A minibinder against the repressor MexL

The target was MexL, a bacterial transcriptional repressor of an efflux system.

Target sequence: LVSEAVKAKCAEQLPALYFQLAEGAPLEKVLLNIARGFHRLINSHEAIALTRLMAAQAGQNPKLSELFFEAGPKQVIDEMERLLEQARRSGKLAFPDARHAAEHFFMLVKGCANYRLLIGCAEPLDEAEGERHVEEVVALFLRAFAAGG

Starting binder sequence: GLTERLIKALKKALPVVERAYQRAISAAFEDDDDDDDDDDDDEFFEFTFRLFEKMLEGFEELLKYLREELEEEEEEEQ

Computed backbone of the complex, before any changes:
């Protein structure tokens, strides 16, 4: 029900957003925005609580584990892979395997801070700390995979 | 039990996904200091809309599965 309302709202807004966002952006800006969104989502109290419950049931309900992976993590990786393939074809990035590059990107964004949150031994990074982390990850990723390097 | 806790946690996480989507849209409007015509903004918006639409659909399917599990559990307790 909530999802139906969100889908309807997205469908209404997409055409107008395309016309209003005719600004070009470098690949770095795109990666930063993706990393910021992902970092904020996975470190939210709600996402951490859900992830802890998924871990607590690990090995007990394989169908549940599969549905969770397909709903969240897989979608993130699949969409990043598509974006990275486009960047490779346009000559902006170079790497042996777009799937692995996508996985590397998100694992770097998760970082140690997310792991400590999951096991309960740290507080969330504040906004400034989170931003510094995301900036460092994108810079590292671009140094590793910039074309012509 | 665990099924009820998962349902509650998932229902709390769904608005966070929705807010993340709304925040991404708002950020695109606020960061416009220079006018450039480039495909990178289009790819970010495409990435964002595709991702969140698919995630919301998948989490709704997961929620449906959990609710069916819970109904079966409650019927067995009677």
């Amino acid at each position: 029900l909530v999802s139906e309302a969100v889908k309807a709202k997205c469908a209404e807004q997409l055409p107008a957003l395309y016309f209003q966002l005719a600004e070009g952006a470098p690949l770095e800006k795109v990666l930063l925005n993706i990393a910021r969104g992902f970092h904020r989502l996975i470190n939210s109290h709600e996402a951490i609580a859900l992830t802890r419950l998924m871990a607590a049931q690990a090995g007990q309900n394989p169908k549940l584990s599969e549905l969770f992976f397909e709903a969240g993590p897989k979608q993130v990786i699949d969409e990043m892979e598509r974006l990275l393939e486009q960047a490779r074809r346009s000559g902006k990035l170079a790497f042996p395997d777009a799937r692995h590059a996508a996985e590397h990107f998100f694992m770097l964004v998760k970082g140690c801070a997310n792991y400590r949150l999951l096991i309960g031994c740290a507080e969330p990074l504040d906004e400034a700390e989170g931003e510094r982390h995301v900036e460092e990850v994108v810079a590292l990723f671009l140094r590793a995979f910039a074309a012509g390097g | 039990g665990l099924t009820e806790r998962l349902i509650k946690a998932l229902k709390k996480a769904l608005p966070v996904v929705e807010r993340a989507y709304q925040r991404a849209i708002s950020a695109a409007f606020e960061d416009d200091d220079d006018d450039d015509d480039d495909d990178d903004d289009d790819e970010f918006f495409e990435f964002t809309f595709r991702l969140f639409e698919k995630m919301l659909e998948g989490f709704e399917e997961l929620l449906k599965y959990l609710r069916e599990e819970l109904e079966e559990e409650e019927e067995e307790e009677q």

Every structure and binding effect described here was predicted by computation rather than measured.

The first mutant carried E57P, in the binder's second helix, where Glu57 made no steady contact with the target. Once this change was in the sequence, predicted affinity rose, and the mutant became the best design so far. Pro57 made no steady contact either, but elsewhere binder Leu10 gained a contact with target Leu50, and binder Glu46 and Arg50 reached target Arg82, the glutamate through a salt bridge. Proline tends to bend a helix, so it may have adjusted how neighbouring parts met the target.

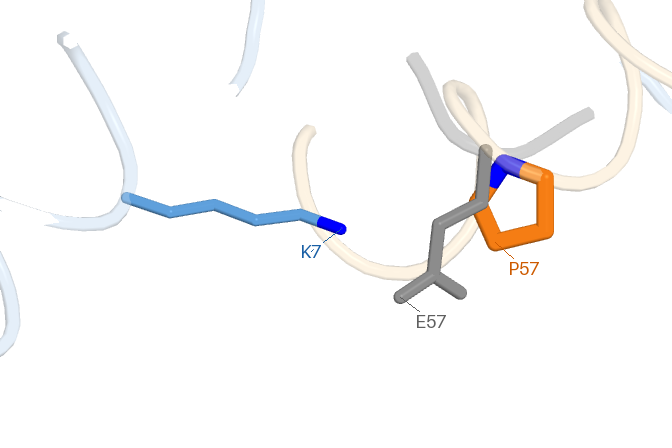
E57P is shown with target Lys7, with the old side chain in gray, the new one in orange and target residues in blue. Here and below, any dashes link polar atoms that lie close in one sampled model; the text counts only contacts that most of the models share.

The second mutant combined A9N, D39W and L51Y. Ala9, in the first helix, lay against target Leu50; Asp39, in the loop between the helices, grazed target Ala25; and Leu51, in the second helix, rested on target Gln75, Val76 and Glu79. With these changes in place, the binder was predicted to fall far short of the best design so far, and they were dropped. Asn9 added target Leu53, Trp39 lay on target Ala25 and Pro26, and Tyr51 kept the leucine's partners. A polar amide among leucines or a crowded tyrosine could have been costly, but neither was tested alone.

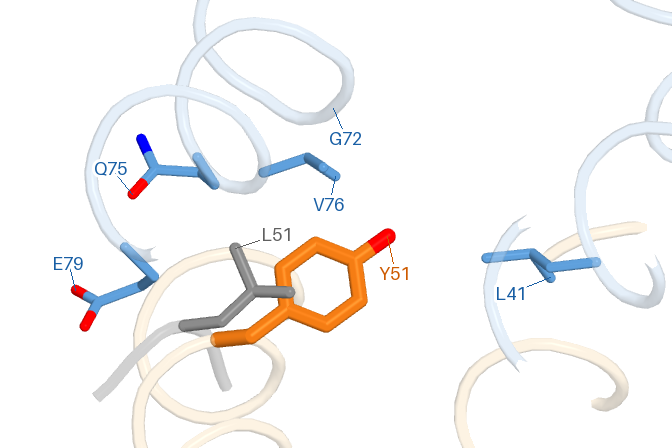
L51Y is shown with target Leu41, Gly72, Gln75, Val76 and Glu79.

F49M replaced a second-helix ring that touched target Cys10 and Leu14. With this change, the modelled binder held the target about as firmly as before, and Phe49 was retained. Met49 had no steady partner, and the salt bridge from binder Glu46 to target Arg82 disappeared. Neither interaction therefore seemed essential.

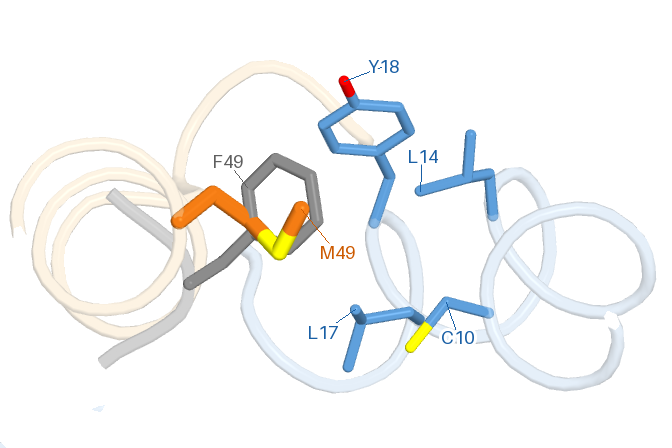
F49M is shown with target Cys10, Leu14, Leu17 and Tyr18.

L66F altered a residue late in the second helix that sat against target Leu64. Once phenylalanine was in the sequence, computed affinity fell sharply, and the change was discarded. The mutant could not be placed reliably on the target, so its contacts were unknown. Both side chains are hydrophobic, which suggests that the size or shape of the ring was the difficulty.

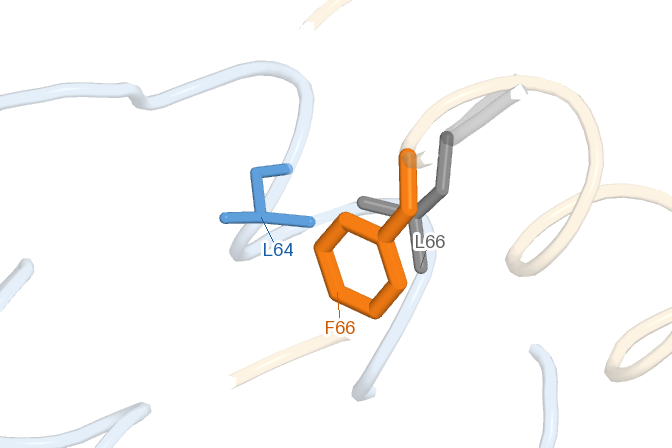
L66F is shown with target Leu64.

K12R exchanged one positive side chain for another in the first helix, where Lys12 only brushed target Glu46. With arginine in place, the binder roughly matched the best design so far in predicted binding, and the change was not kept. Arg12 stayed just as marginal, probably because the exchange preserved the charge without bringing it into a close pair.

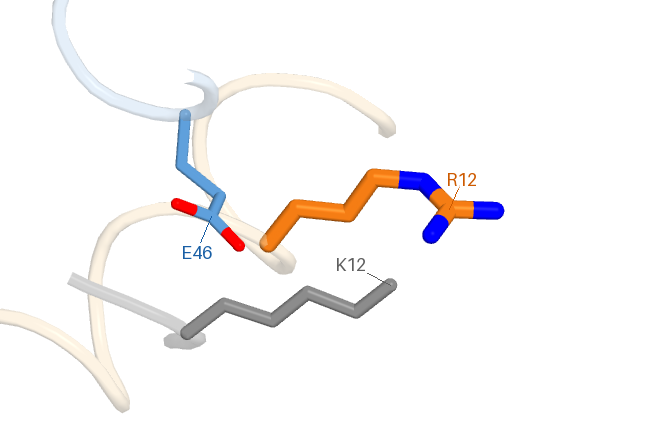
K12R is shown with target Glu46.

The next mutant carried Y21N, E43H and Y65D. Tyr21, in the first helix, touched target Val6 and Cys10. In the second helix, Glu43 touched target Val30, while Tyr65 hydrogen-bonded to target Asn61 and lay along Lys63, Leu64 and Leu67. With these changes, the binder was predicted to hold the target far less firmly, and all were rejected. No dependable binding arrangement emerged. Replacing both tyrosines with short polar residues plausibly removed too much packing surface, although the loss could not be assigned to any one change.

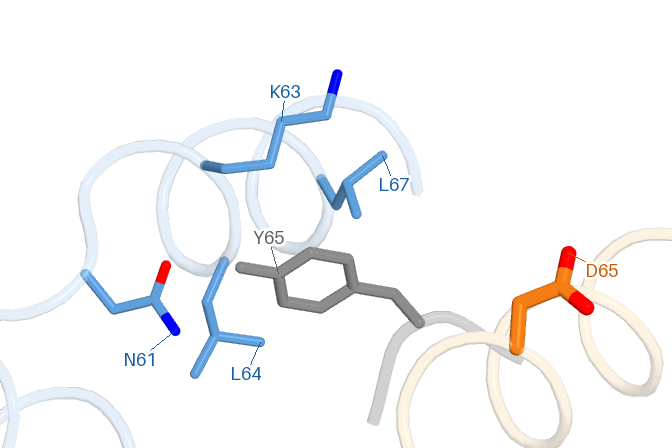
Y65D is shown with target Asn61, Lys63, Leu64 and Leu67, with the mutant laid onto the earlier design's pose.

F59S changed a second-helix residue whose ring lay over target Ala71 and Gly72. Once serine was in the sequence, predicted affinity dropped steeply, and Phe59 stayed. The mutant's position on the target was uncertain. Alanine and glycine leave a shallow space on a helix surface that a flat ring can cover, and a small polar serine probably left it unfilled.

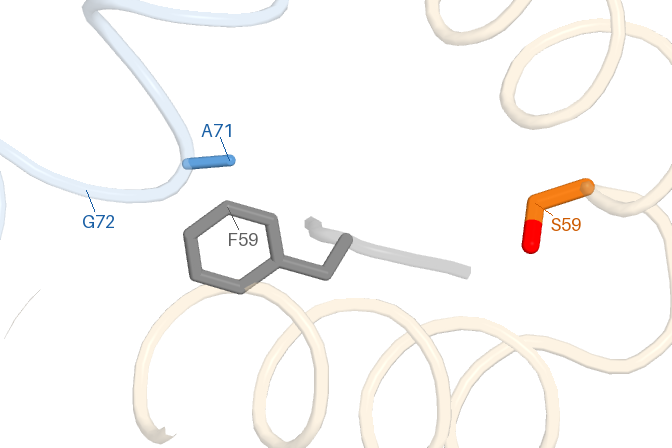
F59S is shown with target Ala71 and Gly72, with the mutant laid onto the earlier design's pose.

F52L involved a second-helix residue with no steady target partner. With leucine in place, the modelled binder underperformed the best design so far, and the change was set aside. Leu52 also lacked a partner. Elsewhere, binder Asp40 gained a salt bridge to target Lys29 and the bridge to target Arg82 was lost, but F49M had lost that one harmlessly. The contacts did not explain the result; the ring may have supported the binder's own fold.

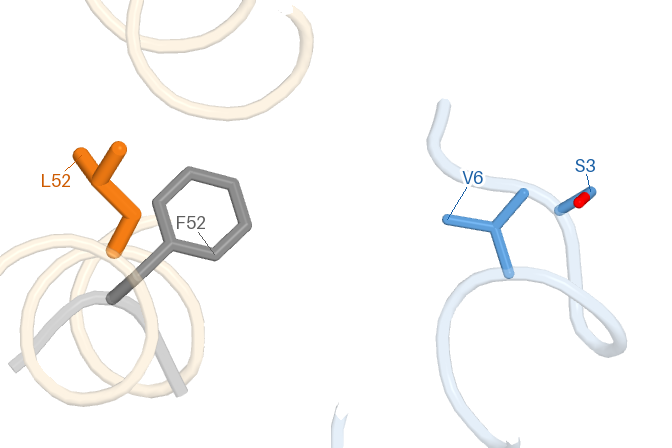
F52L is shown with target Ser3 and Val6.

Another mutant joined D39W, E43M and L51H. Binder Asp39 skimmed target Ala25, Glu43 met target Val30, and Leu51 lay on target Gln75, Val76 and Glu79. With these changes, the binder held the target less firmly in the prediction, and none was carried forward. Trp39 spread over target Gln20, Gly24, Ala25 and Pro26, Met43 added target Leu21, and His51 kept the same partners as leucine. The wider contact brought no net benefit. This mutant and the second shared both Trp39 and a ring at position 51, so either feature could have contributed.

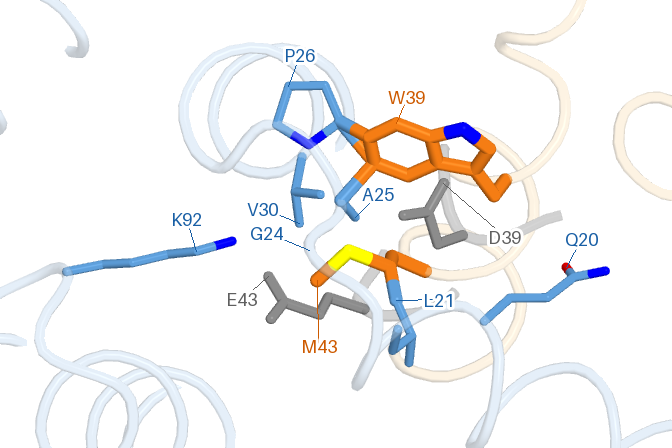
D39W and E43M are shown with target Gln20, Leu21, Gly24, Ala25, Pro26 and Val30.

L62V shortened a second-helix side chain that touched target Leu67 and Phe68. Once valine was in the sequence, computed affinity was higher, and this mutant became the best design so far, retaining E57P. Val62 touched only target Leu67, but binder Phe59 now reached target Phe68 and binder Met55 reached target Gly72. The smaller side chain may have let its neighbours settle closer to the target.

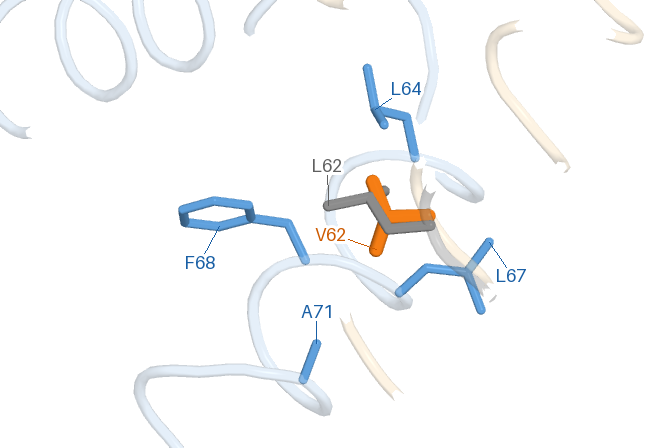
L62V is shown with target Leu64, Leu67, Phe68 and Ala71.

A13F, D40E and D42P were then made together. Ala13, in the first helix, touched target Glu46; Asp40, in the loop, touched target Ala25; and Asp42, at the start of the second helix, touched target Leu17. With these changes in place, the binder was predicted to outperform the best design so far, and all three were carried forward. Phe13 lay among target Leu41, Glu46, Ala47 and Leu50, Glu40 made only glancing contacts, and Pro42 met target Leu21 and Gly24. The ring probably covered a largely hydrophobic patch, and proline suits the start of a helix, but their shares of the gain could not be separated.

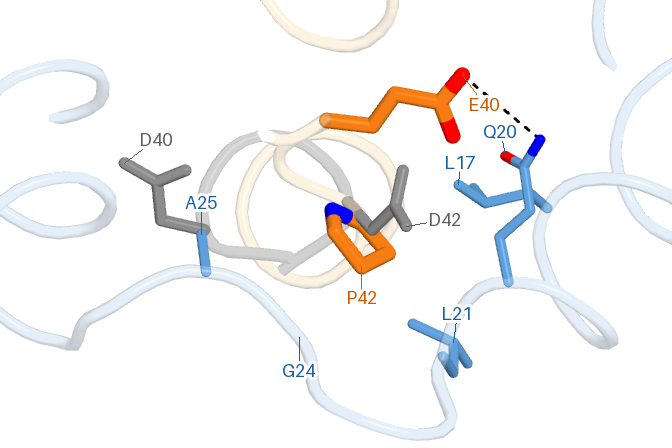
D40E and D42P are shown with target Leu17, Gln20, Leu21, Gly24 and Ala25, with the old binder laid onto the new pose.

The following mutant carried Y21E, D38H and L51F. Binder Tyr21 rested on target Val6 and Cys10, Asp38 in the loop grazed target Lys29, and Leu51 touched target Gln75, Val76 and Glu79. With these changes, the modelled binder held the target less firmly, and they were dropped. Its position shifted: Glu21 formed a salt bridge with target Lys7, His38 had no steady partner, and Phe51 left target Gln75 while adding Ile34 and Met80. The charge pair may have been a poor exchange for the tyrosine's packing, or the new ring may have displaced the helix.

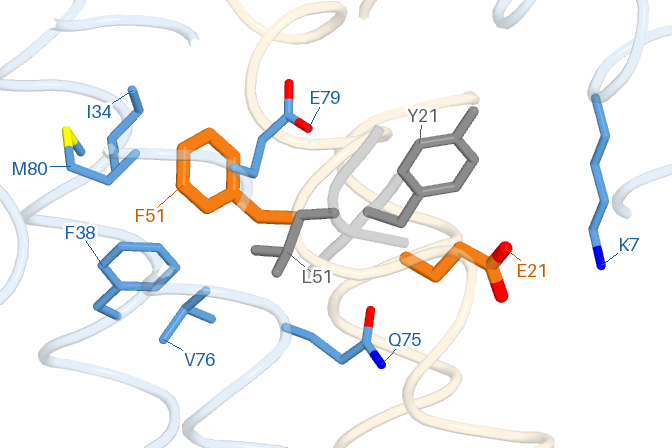
L51F and Y21E are shown with target Lys7, Ile34, Gln75, Val76, Glu79 and Met80.

F13I replaced the binder's ring among target Leu41, Glu46, Ala47 and Leu50. Once isoleucine was in the sequence, predicted affinity was lower, so Phe13 remained. Ile13 no longer reached target Leu41, although it kept the other partners. Because this change stood alone, it suggested that hydrophobicity was not enough here and that the ring's reach mattered.

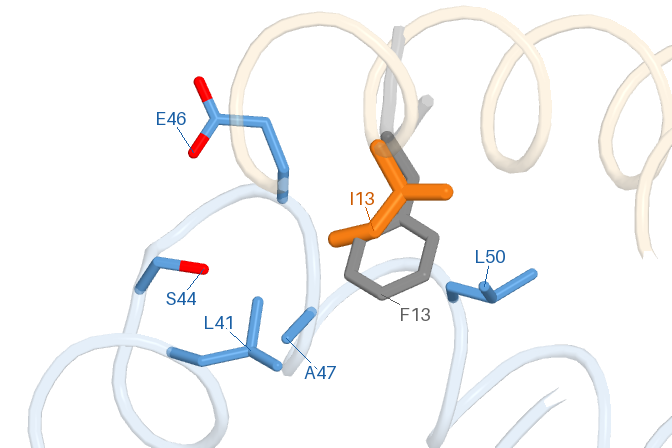
F13I is shown with target Leu41, Ser44, Glu46, Ala47 and Leu50.

D31K reversed the charge of a loop residue that had no steady contact with the target. With lysine in place, the binder was computed to be about level with the best design so far, and the change was not adopted. Lys31 also stayed clear of the target. Binder Asp39 gained a salt bridge to target Lys29 while some packing elsewhere lapsed, apparently with little net effect.

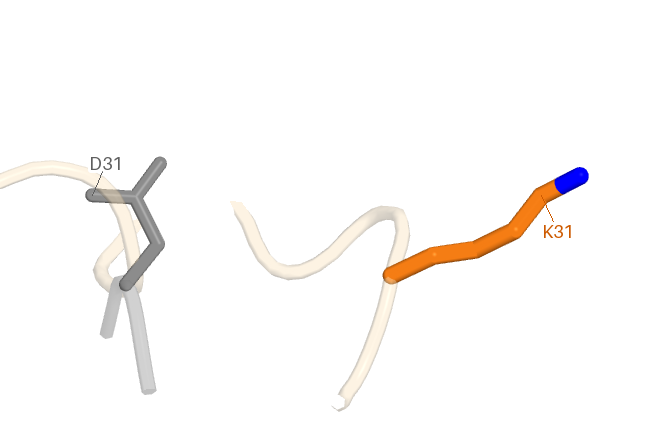
D31K is shown with the old binder laid onto the new pose and no target residue near enough to draw.

F29L changed a residue at the end of the first helix that touched target Gln13 and Leu17. With leucine, the binder was expected to hold the target about as firmly, and Phe29 was kept. Leu29 lost target Gln13 but preserved Leu17, which suggested that the hydrophobic contact was sufficient.

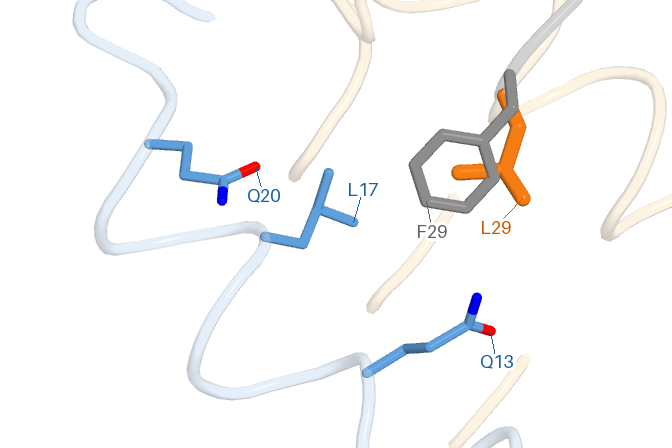
F29L is shown with target Gln13, Leu17 and Gln20.

A20E placed an acid in the first helix, where Ala20 had only light contact with target Leu41. Once glutamate was in the sequence, predicted affinity was essentially unchanged, and the change was left out. Glu20 lay against target Arg40 and formed a salt bridge with it. The attraction may have done little more than repay the cost of stripping water from the charges.

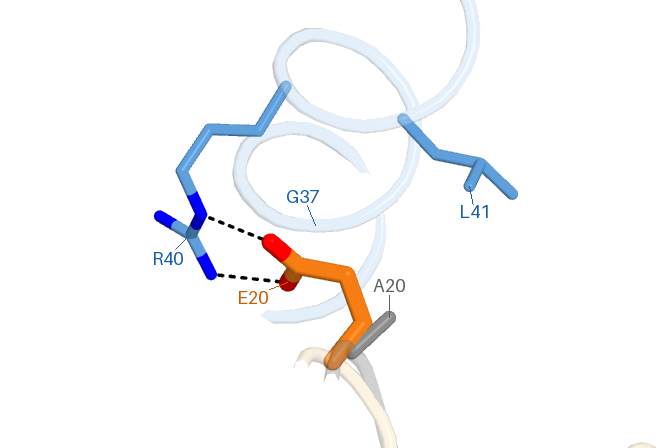
A20E is shown with target Gly37, Arg40 and Leu41.

F59D altered the binder's ring that by now covered target Phe68, Ala71 and Gly72. With aspartate in place, the binder was predicted to fall far behind the best design so far, and the change was rejected. No trustworthy placement was found. Like serine, aspartate is short and polar, so both results pointed to a need for a large nonpolar surface here.

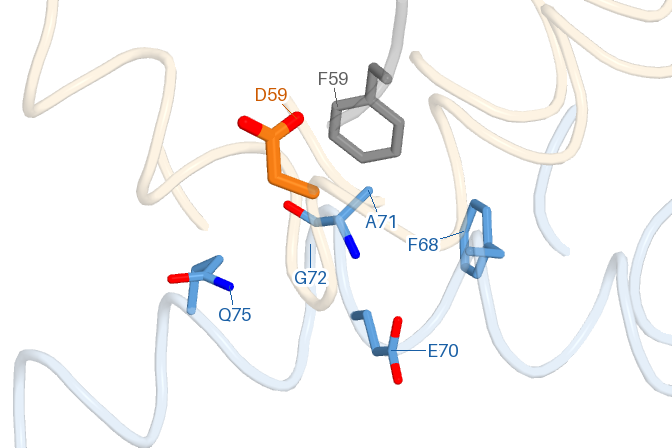
F59D is shown with target Phe68, Glu70, Ala71, Gly72 and Gln75, with the mutant laid onto the earlier design's pose.

The best design overall carried A13F, D40E, D42P, E57P and L62V. Its predicted binding was far better than that of the starting binder, and its interface was modelled with confidence.

Final binder sequence: GLTERLIKALKKFLPVVERAYQRAISAAFEDDDDDDDDDEDPEFFEFTFRLFEKMLPGFEEVLKYLREELEEEEEEEQ

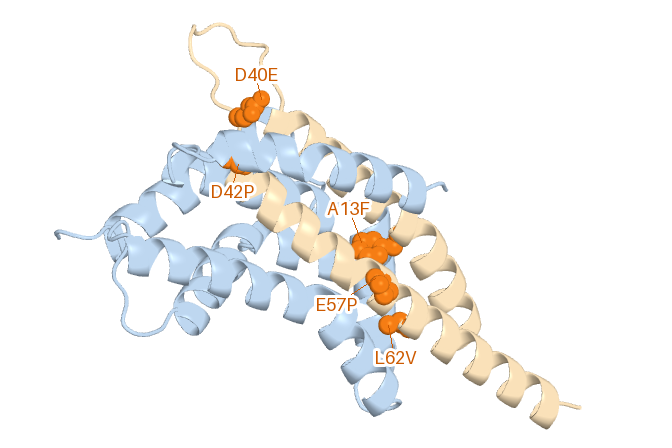
The final complex is shown with the target in pale blue, the binder in pale orange and the side chains that differ from the start as orange spheres.

Against MexL, the predictions favored well-fitted hydrophobic side chains on both binder helices. Single changes supported phenylalanine at binder position 13, reaching target Leu41, and at position 59, covering target Phe68, Ala71 and Gly72. Nearby, they favored compact aliphatic residues: valine at 62 against target Leu67, and leucine at 66 against target Leu64. Proline at 57 and phenylalanine at 52 were preferred despite making no steady target contact. The evidence for binder Tyr21, Pro42, Leu51 and Tyr65 was weaker, because they were changed only in combinations. Binder Phe44 and Phe47 against target Ile34, and the salt bridges from binder Arg50 and Lys54 to target Glu79, were part of the modelled interface but went untested.

The predictions argued against short polar residues at binder position 59, a ring at 66 and isoleucine at 13, and less conclusively against a ring at 51 or tryptophan at 39. Positions 12, 20, 29, 31 and 49 tolerated the changes tried, and no mutant showed that an added salt bridge was enough by itself to improve predicted binding.